A tyrosine lies at the heart of this site on RutR, an HTH-type transcriptional regulator, on a helix where leucines alternate with charged residues. The binder is a 79-residue miniprotein that lays two helices against this surface.

Target sequence: MPLQLYDKEKILDACFDVFSRHGYVNTSTTMLAEAAGISKALIFHHFKSKKELYLSVLDRCIEKGRIEMGFDTLLEHQDFFEAKEKFSVIKFHYYKKNSGLMRIMQEAFYATPDELKMEIQDKYGVLLANNEKEWKRLFKKVPLRKGVDREQAFRLVMLTLDYFDDKFLLELDNNHDLEEAYLRNFLEERKNFLSMIRFGIEKQKEELS

Starting binder: MRRRRRRRRRRRRRSRLFRFMKRILRELIEVLKELIKNMDPKGPDPEHREEVEEFREQLNKILEYLKKMLKQVEKEEKK

Modelled complex:
């Protein structure tokens, strides 16, 4: 019994490595069994399917990222843009050191394989919706210029942030050992682009007084 | 053999990322177009007309920048 618990963790570690390098679609149960050093029959005993194995790996990625980035405390901030900036600095530094985790997270939630879409929505849809609700709640406090639709402004901001997430992942795929100078320049480019959008949608300080 | 598999994996991930970046940029363009359309420089407050027109022009500059970014992403994808 104790050996089976450790075996599950070792199996998940090996499967994480395989999924992060090959992606879900291009990973076979043979590849997973070989990486884990066990038979296909034993994988089915523990995880039932390739889908369930992937979701178990994804669960570990989500939990590890949450704990190690301290994500839970960031949503207690009162200022949307300050919270997003703080989270982004922590997130990109973390992803630079944990590129496999970022690749799996991006695949699961932003480039979801068709055969996983129902399972991802079923298992994580409420979590993702609640996270978005919390960000929308903070965004309601952002003072917008007269005539700016709040839902469209929120969508514009969130899409911009999604674009930069994908851009970062593209560079990680091109260069596994990103320099700190690249990360600094990337964060500055992101901040500058977001500042242009903010200037267009936010009330100026003069307007607030 | 391992070199070919690693190169093929990289190309597939690259292609997916470019598809999503293009999709996001296209959606950004459409959201921004709608935002600009909903701004009324001739609204009920004439004191702010010049200010609204300036901000609308700023958003139009961002829109043109997004269009350039989309073209650049399309160019980079072909490399």
């Amino acid at each position: 019994m104790p050996l089976q618990l450790y075996d599950k963790e070792k199996i998940l570690d090996a499967c994480f490595d395989v999924f992060s390098r090959h992606g879900y679609v291009n990973t076979s149960t043979t590849m997973l069994a070989e990486a884990a050093g066990i038979s296909k029959a034993l994988i089915f005993h523990h995880f039932k399917s390739k889908k369930e194995l992937y979701l178990s790996v994804l669960d570990r990625c989500i939990e590890k990222g949450r704990i190690e980035m301290g994500f839970d405390t960031l949503l207690e901030h009162q200022d949307f843009f300050e919270a997003k900036e703080k989270f982004s600095v922590i997130k990109f530094h973390y992803y630079k050191k944990n590129s496999g985790l970022m690749r799996i997270m991006q695949e699961a939630f932003y480039a979801t394989p068709d055969e996983l879409k129902m399972e991802i929505q079923d298992k994580y849809g409420v979590l993702l919706a609640n996270n978005e609700k919390e960000w929308k709640r903070l965004f309601k406090k952002v003072p917008l210029r007269k005539g700016v639709d709040r839902e469209q402004a929120f969508r514009l901001v969130m899409l911009t942030l999604d674009y930069f997430d994908d851009k970062f992942l593209l560079e990680l795929d091109n260069n596994h050992d990103l320099e700190e100078a690249y990360l600094r320049n990337f964060l500055e480019e992101r901040k500058n682009f977001l500042s242009m959008i903010r200037f267009g949608i936010e009330k100026q300080k003069e307007e607030l007084s | 053999m391992r070199r070919r598999r690693r190169r093929r994996r990289r190309r597939r991930r690259r292609s997916r990322l470019f598809r999503f970046m293009k999709r996001i940029l296209r959606e950004l363009i459409e959201v921004l177009k709608e935002l600009i359309k909903n701004m009324d420089p001739k609204g009920p407050d004439p004191e702010h007309r010049e200010e609204v027109e300036e901000f609308r022009e700023q958003l139009n500059k961002i829109l043109e920048y997004l269009k350039k970014m989309l073209k650049q992403v399309e160019k980079e994808e072909k490399k």

Every structure and binding effect here is predicted by computer, and none is measured in a laboratory. Each mutant is made from the incumbent, the best design so far, and compared with it.

## Mutant 1: position 32

What impact does L32→H have on binding strength? Predicted strength decreases. In the binder's first helix, L32 rests against the target's L156, whereas the histidine mutant cannot be placed reliably on the target. A polar ring is probably a poor partner for that leucine. The starting design remains the incumbent.

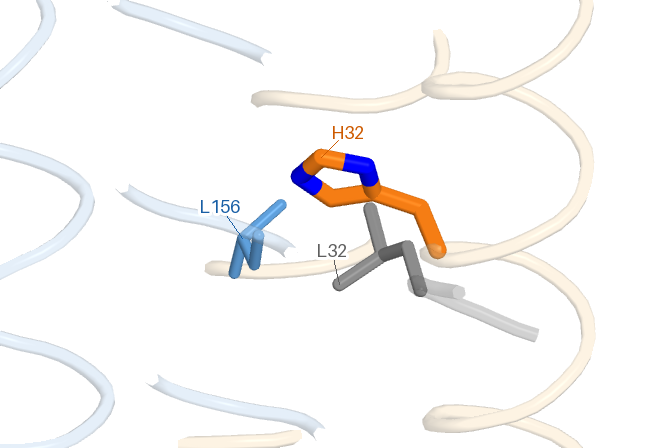
L32→H beside L156, with the old side chain in gray, the new one in orange and the target's residues in blue. In every panel, a dashed line is a polar contact in that particular model; some don't hold up in repeat predictions, and the text doesn't count them.

## Mutant 2: position 28

Does L28→I sacrifice binding strength? No, predicted strength is preserved. The binder's L28, also in the first helix, nestles among the target's L156, L159 and T160. Isoleucine retains only L159, while the binder's E27 newly leans against the target's R155. A hydrophobic side chain of the same size seems adequate, but the mutation is not kept.

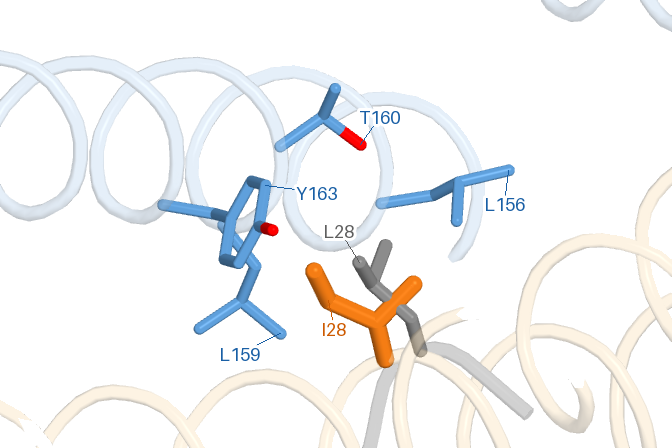
L28→I with the target's L156, L159, T160 and Y163.

## Mutant 3: positions 28, 51 and 55

Would a mutant with L28→F, E51→R and F55→L outcompete the incumbent? No, it is predicted to lose. In the second helix, E51 lies near the target's like-charged E207, and F55 touches its R145. Arginine should ease that repulsion, yet the mutant has no dependable modelled position. Phenylalanine may crowd the space around L28, though no one mutation can be blamed.

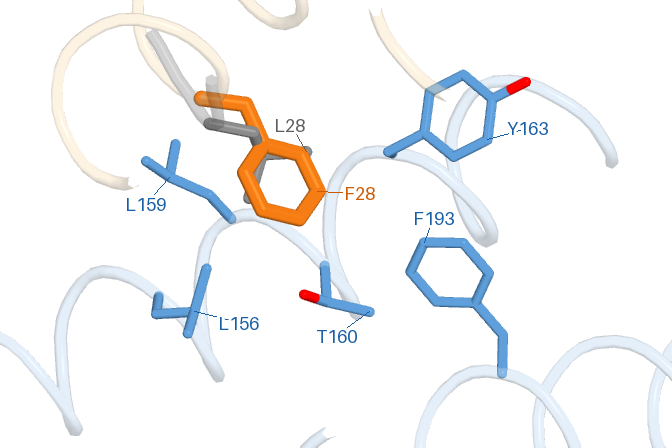
L28→F with the target's L156, L159, T160, Y163 and F193.

## Mutant 4: positions 14 and 24

If R14→Y and I24→Y were made, would binding suffer? Yes, it is expected to. Both sit in the first helix, where R14 only grazes the target's L170 but I24 fits against its L159, D162 and Y163. How the mutant binds is uncertain. A large ring at the more enclosed position 24 is a plausible cause, but it is not tested alone.

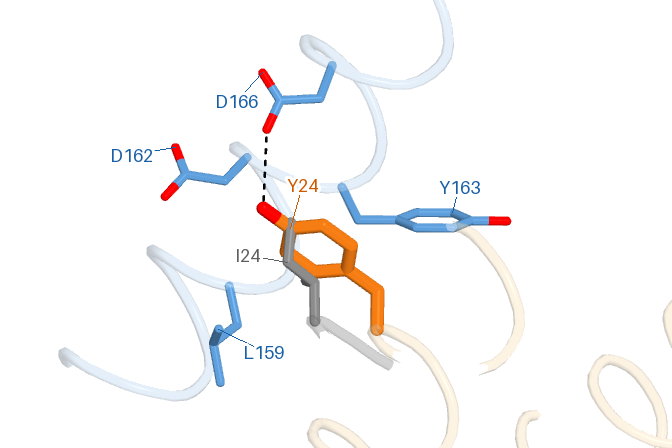
I24→Y with the target's L159, D162, Y163 and D166.

## Mutant 5: positions 9 and 25

How do R9→K and L25→I affect binding strength? Predicted strength is about unchanged. Near the start of the first helix, lysine keeps arginine's contact with the target's H22 and adds a hydrogen bond to it. I25 meets the target's Y163, as leucine does. Elsewhere, the binder's L32 loses L156 and its E51 no longer lies close to E207. These conservative swaps appear tolerated together, and the incumbent stays.

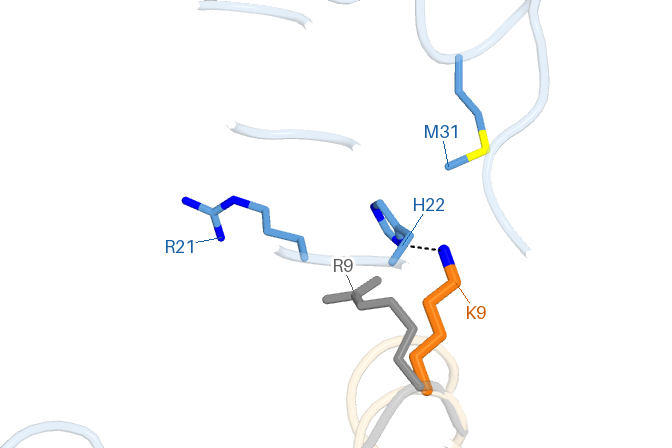
R9→K with the target's R21, H22 and M31.

## Mutant 6: positions 28, 35 and 45

Do L28→F, L35→V and D45→L sacrifice binding strength? Yes, according to the prediction. The binder's L35 reaches the target's V148 and Q152, and D45, in the loop between the helices, forms a salt bridge with its K146. Valine is shorter, and leucine cannot pair with a charge. No trustworthy arrangement emerges. Both mutants carrying F28 lose, which casts suspicion on it without isolating it.

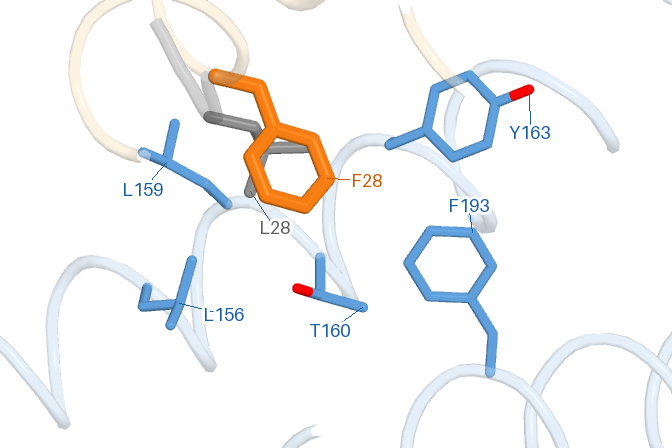
L28→F amid the target's L156, L159, T160, Y163 and F193.

## Mutant 7: positions 12 and 27

Would a mutant with R12→T and E27→Y outcompete the incumbent? No, the prediction has it losing. Along the first helix, R12 lies against the target's N26 and E27 makes a salt bridge with its R155. The mutant's placement is unresolved. Threonine's shorter reach or tyrosine's bulk and lack of charge could be responsible.

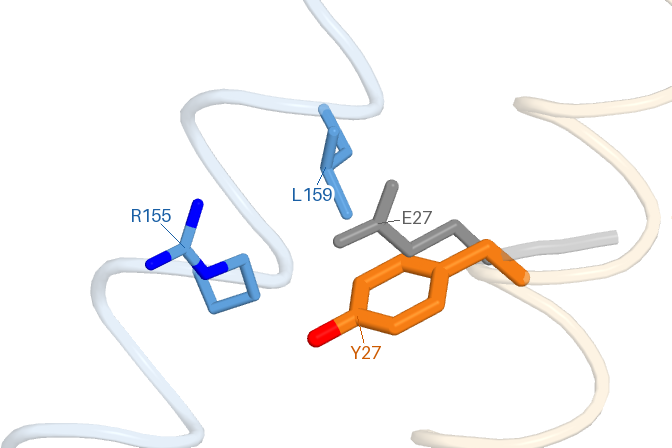
E27→Y with the target's R155 and L159.

## Mutant 8: positions 14, 20 and 31

Would binding suffer with R14→E, F20→Y and V31→A? Yes, modelled binding weakens. In the first helix, R14 brushes the target's L170, F20 covers its Y110 and A111, and V31 sits among its Q152, R155 and L156. The mutations reverse a charge near an acidic stretch of the target, add a hydroxyl and shrink a hydrophobic side chain. Any could matter, and the new contacts cannot be reliably modelled.

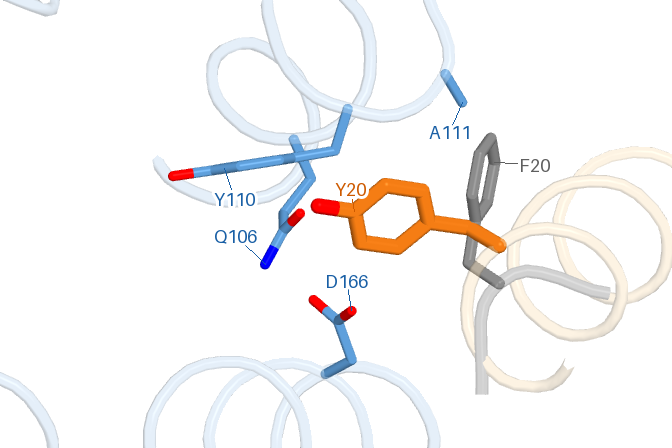
F20→Y with the target's Q106, Y110, A111 and D166.

## Mutant 9: position 25

What does L25→S do to binding strength? Predicted strength falls. The binder's L25 presses against the ring of the target's Y163, and with serine the binder finds no convincing placement. Since isoleucine is tolerated here, the likely requirement is hydrophobic bulk, which small, polar serine lacks.

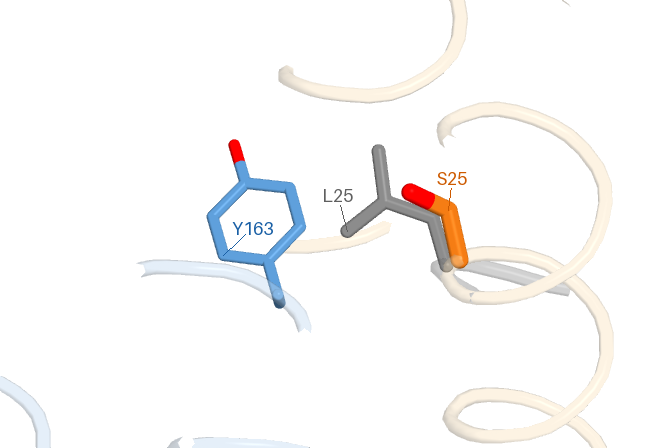
L25→S beside the target's Y163.

## Mutant 10: positions 17, 31 and 55

Do L17→I, V31→I and F55→I sacrifice binding strength? No, predicted strength improves. In the first helix, I17 keeps the target's L169 and L170 and also reaches its D166, while I31 keeps valine's partners, Q152, R155 and L156. In the second, I55 still meets R145. The binder's N38 loses its hydrogen bond to Q152. A closer hydrophobic fit may explain the gain, though this mutant alone cannot apportion credit. It becomes the incumbent.

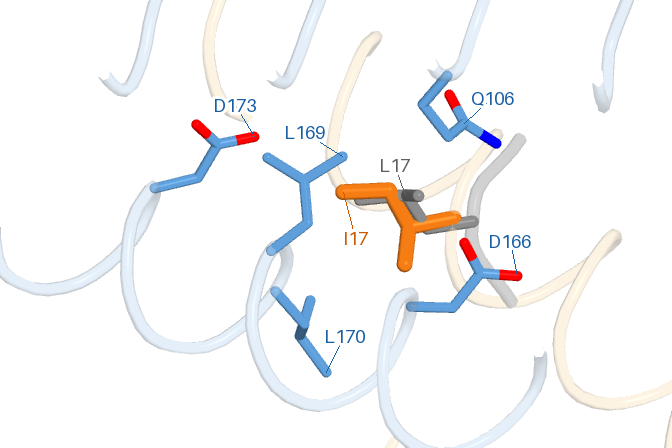
L17→I with the target's Q106, D166, L169, L170 and D173.

## Mutant 11: positions 9 and 62

Would a mutant with R9→L and I62→V outcompete the incumbent? Yes, it is predicted to. The incumbent's R9 touches the target's H22 and its like-charged R21, whereas leucine lies against H22 and N26. In the second helix, V62 keeps the target's M196 but lets go of I197. Relief of repulsion may help, although the binder's R6 now approaches R21 and the effects are not separated. Both mutations carry forward.

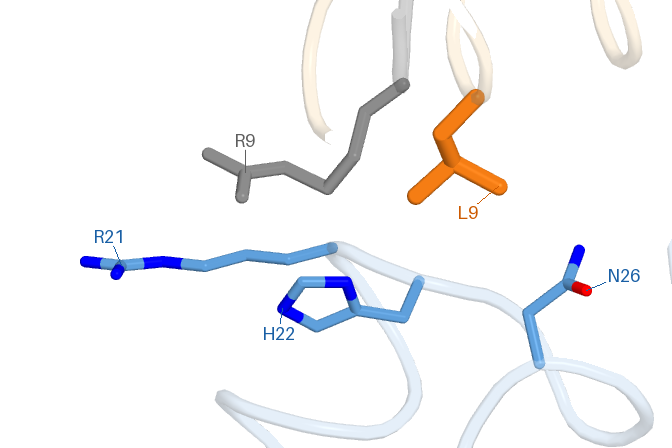
R9→L with the target's R21, H22 and N26.

## Mutant 12: positions 24, 25 and 27

If I24→V, L25→E and E27→M were made, would binding suffer? Yes, predicted binding suffers badly. These neighbours face the middle of the site: I24 meets the target's L159, D162 and Y163, L25 meets Y163, and E27 pairs with R155 while touching L159. The mutant cannot be positioned with confidence. Trimming one side chain, putting a charge against the tyrosine and removing a salt bridge plausibly add up.

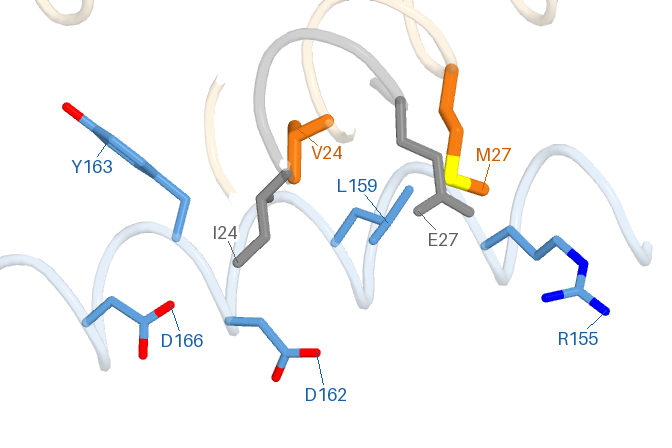
I24→V and E27→M with the target's R155, L159, D162, Y163 and D166.

## Mutant 13: position 55

What impact does I55→F have on binding strength? Predicted strength decreases. The incumbent's I55 touches the target's R145 and G200, but the restored phenylalanine touches only R145. A compact, branched side chain probably settles more easily against the glycine. This suggests that F55→I contributes to the earlier gain, and isoleucine stays.

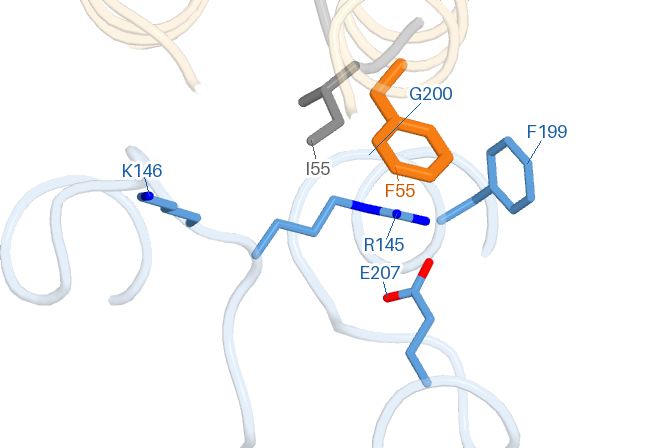
I55→F with the target's R145, K146, F199, G200 and E207.

## Mutant 14: position 16

Does R16→G sacrifice binding strength? No, predicted strength improves greatly. In the first helix, R16 only skims the target's E107, and glycine scarcely meets its Y110. The changes lie nearby: the binder's R10 gains a hydrogen bond to N174, R13 lies against Q106 and hydrogen-bonds to it, and R6 is no longer close to R21. Glycine usually destabilizes helices, but losing a long side chain may let this stretch seat better. The mutant becomes the incumbent.

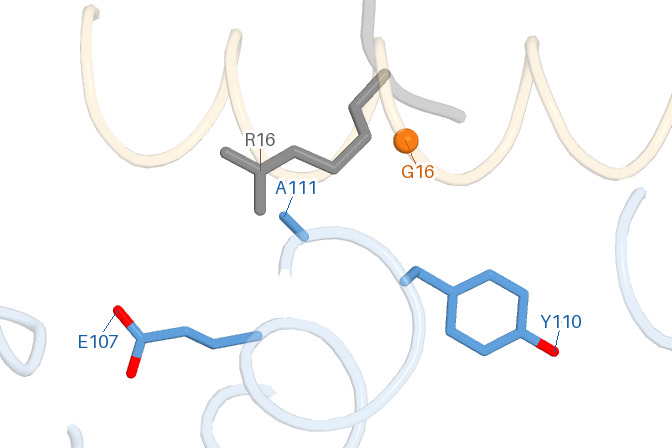
R16→G with the target's E107, Y110 and A111.

## Mutant 15: position 38

Would the N38→K mutant outcompete the incumbent? Probably not, as they look evenly matched in the prediction. Late in the first helix, N38 now has no consistent partner, and lysine makes only glancing contact with the target's Q152. The position seems too peripheral to matter much, and asparagine stays.

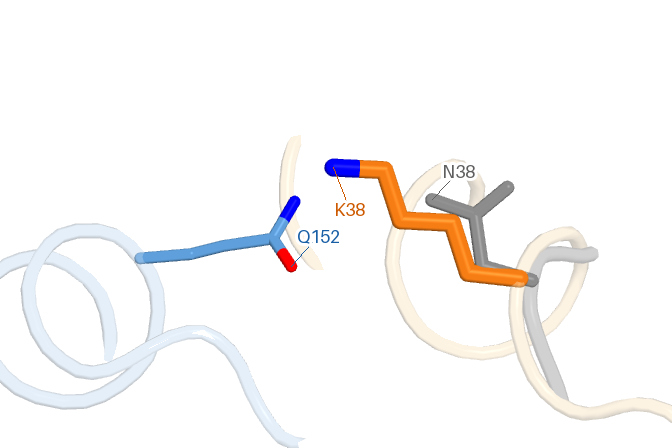
N38→K beside the target's Q152.

## Mutant 16: positions 27, 34 and 38

Would binding suffer with E27→Q, E34→Q and N38→K? No, it is expected to hold steady. Q27 replaces the salt bridge to the target's R155 with a hydrogen bond and loses contact with L159. Q34 turns a faint contact with the target's Q152 into a hydrogen bond, and K38 again just brushes that residue. Neutral polar partners seem sufficient here, but none of these mutations is kept.

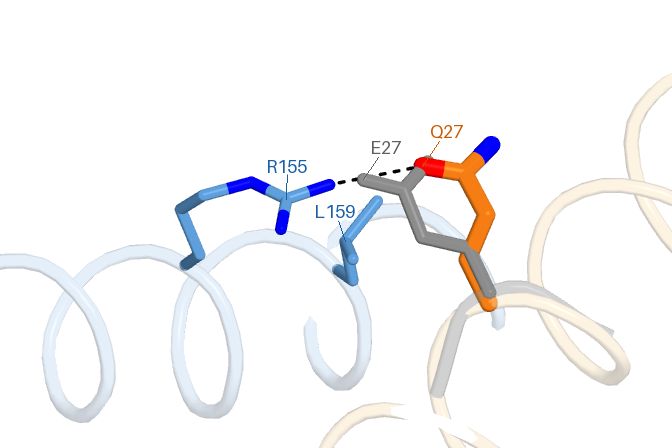
E27→Q with the target's R155 and L159.

## The overall best

Mutant 14 is the best design, predicted to bind far better than the start and with a confidently modelled interface. It carries R9→L, R16→G, L17→I, V31→I, F55→I and I62→V.

Final binder: MRRRRRRRLRRRRRSGIFRFMKRILRELIEILKELIKNMDPKGPDPEHREEVEEIREQLNKVLEYLKKMLKQVEKEEKK

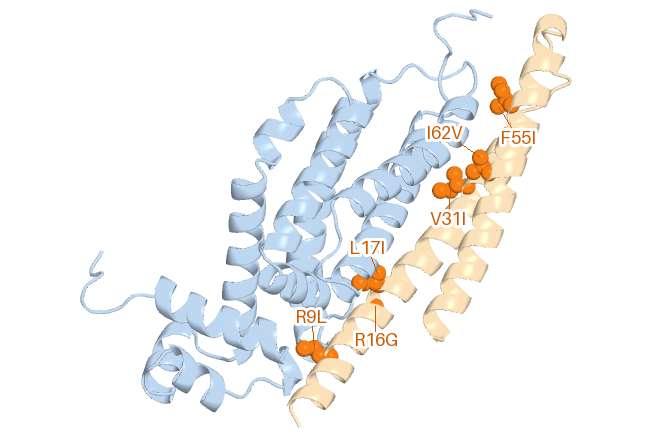
The whole final complex, with the target in pale blue, the binder in pale orange and side chains that differ from the start as orange spheres.

## What RutR wants from a binder

The predictions favor a hydrophobic stripe along the binder's first helix, with I17, M21, I24, L25, L28, I31 and L32 following the target from L170 past Y163 to L156, and F20 against Y110. Medium-sized aliphatic side chains suit this stripe, and isoleucine can stand in at 25 or 28. The second helix adds I55 by the target's R145 and G200, V62 by M196, and L66 and M69 by F193, although the last two are never varied.

Around that core, the predictions favor glutamate or glutamine at binder position 27 facing R155, glycine over arginine at 16 and, less certainly, leucine at 9 near the target's R21. The binder's R10 and R13 pair with the target's D173 in the final model, while position 38 accepts asparagine or lysine.

They disfavor polar replacements at 25 and 32 and phenylalanine at 55. Aromatic rings at 24, 27 and 28 also look best avoided, though that evidence comes only from mutants with several changes.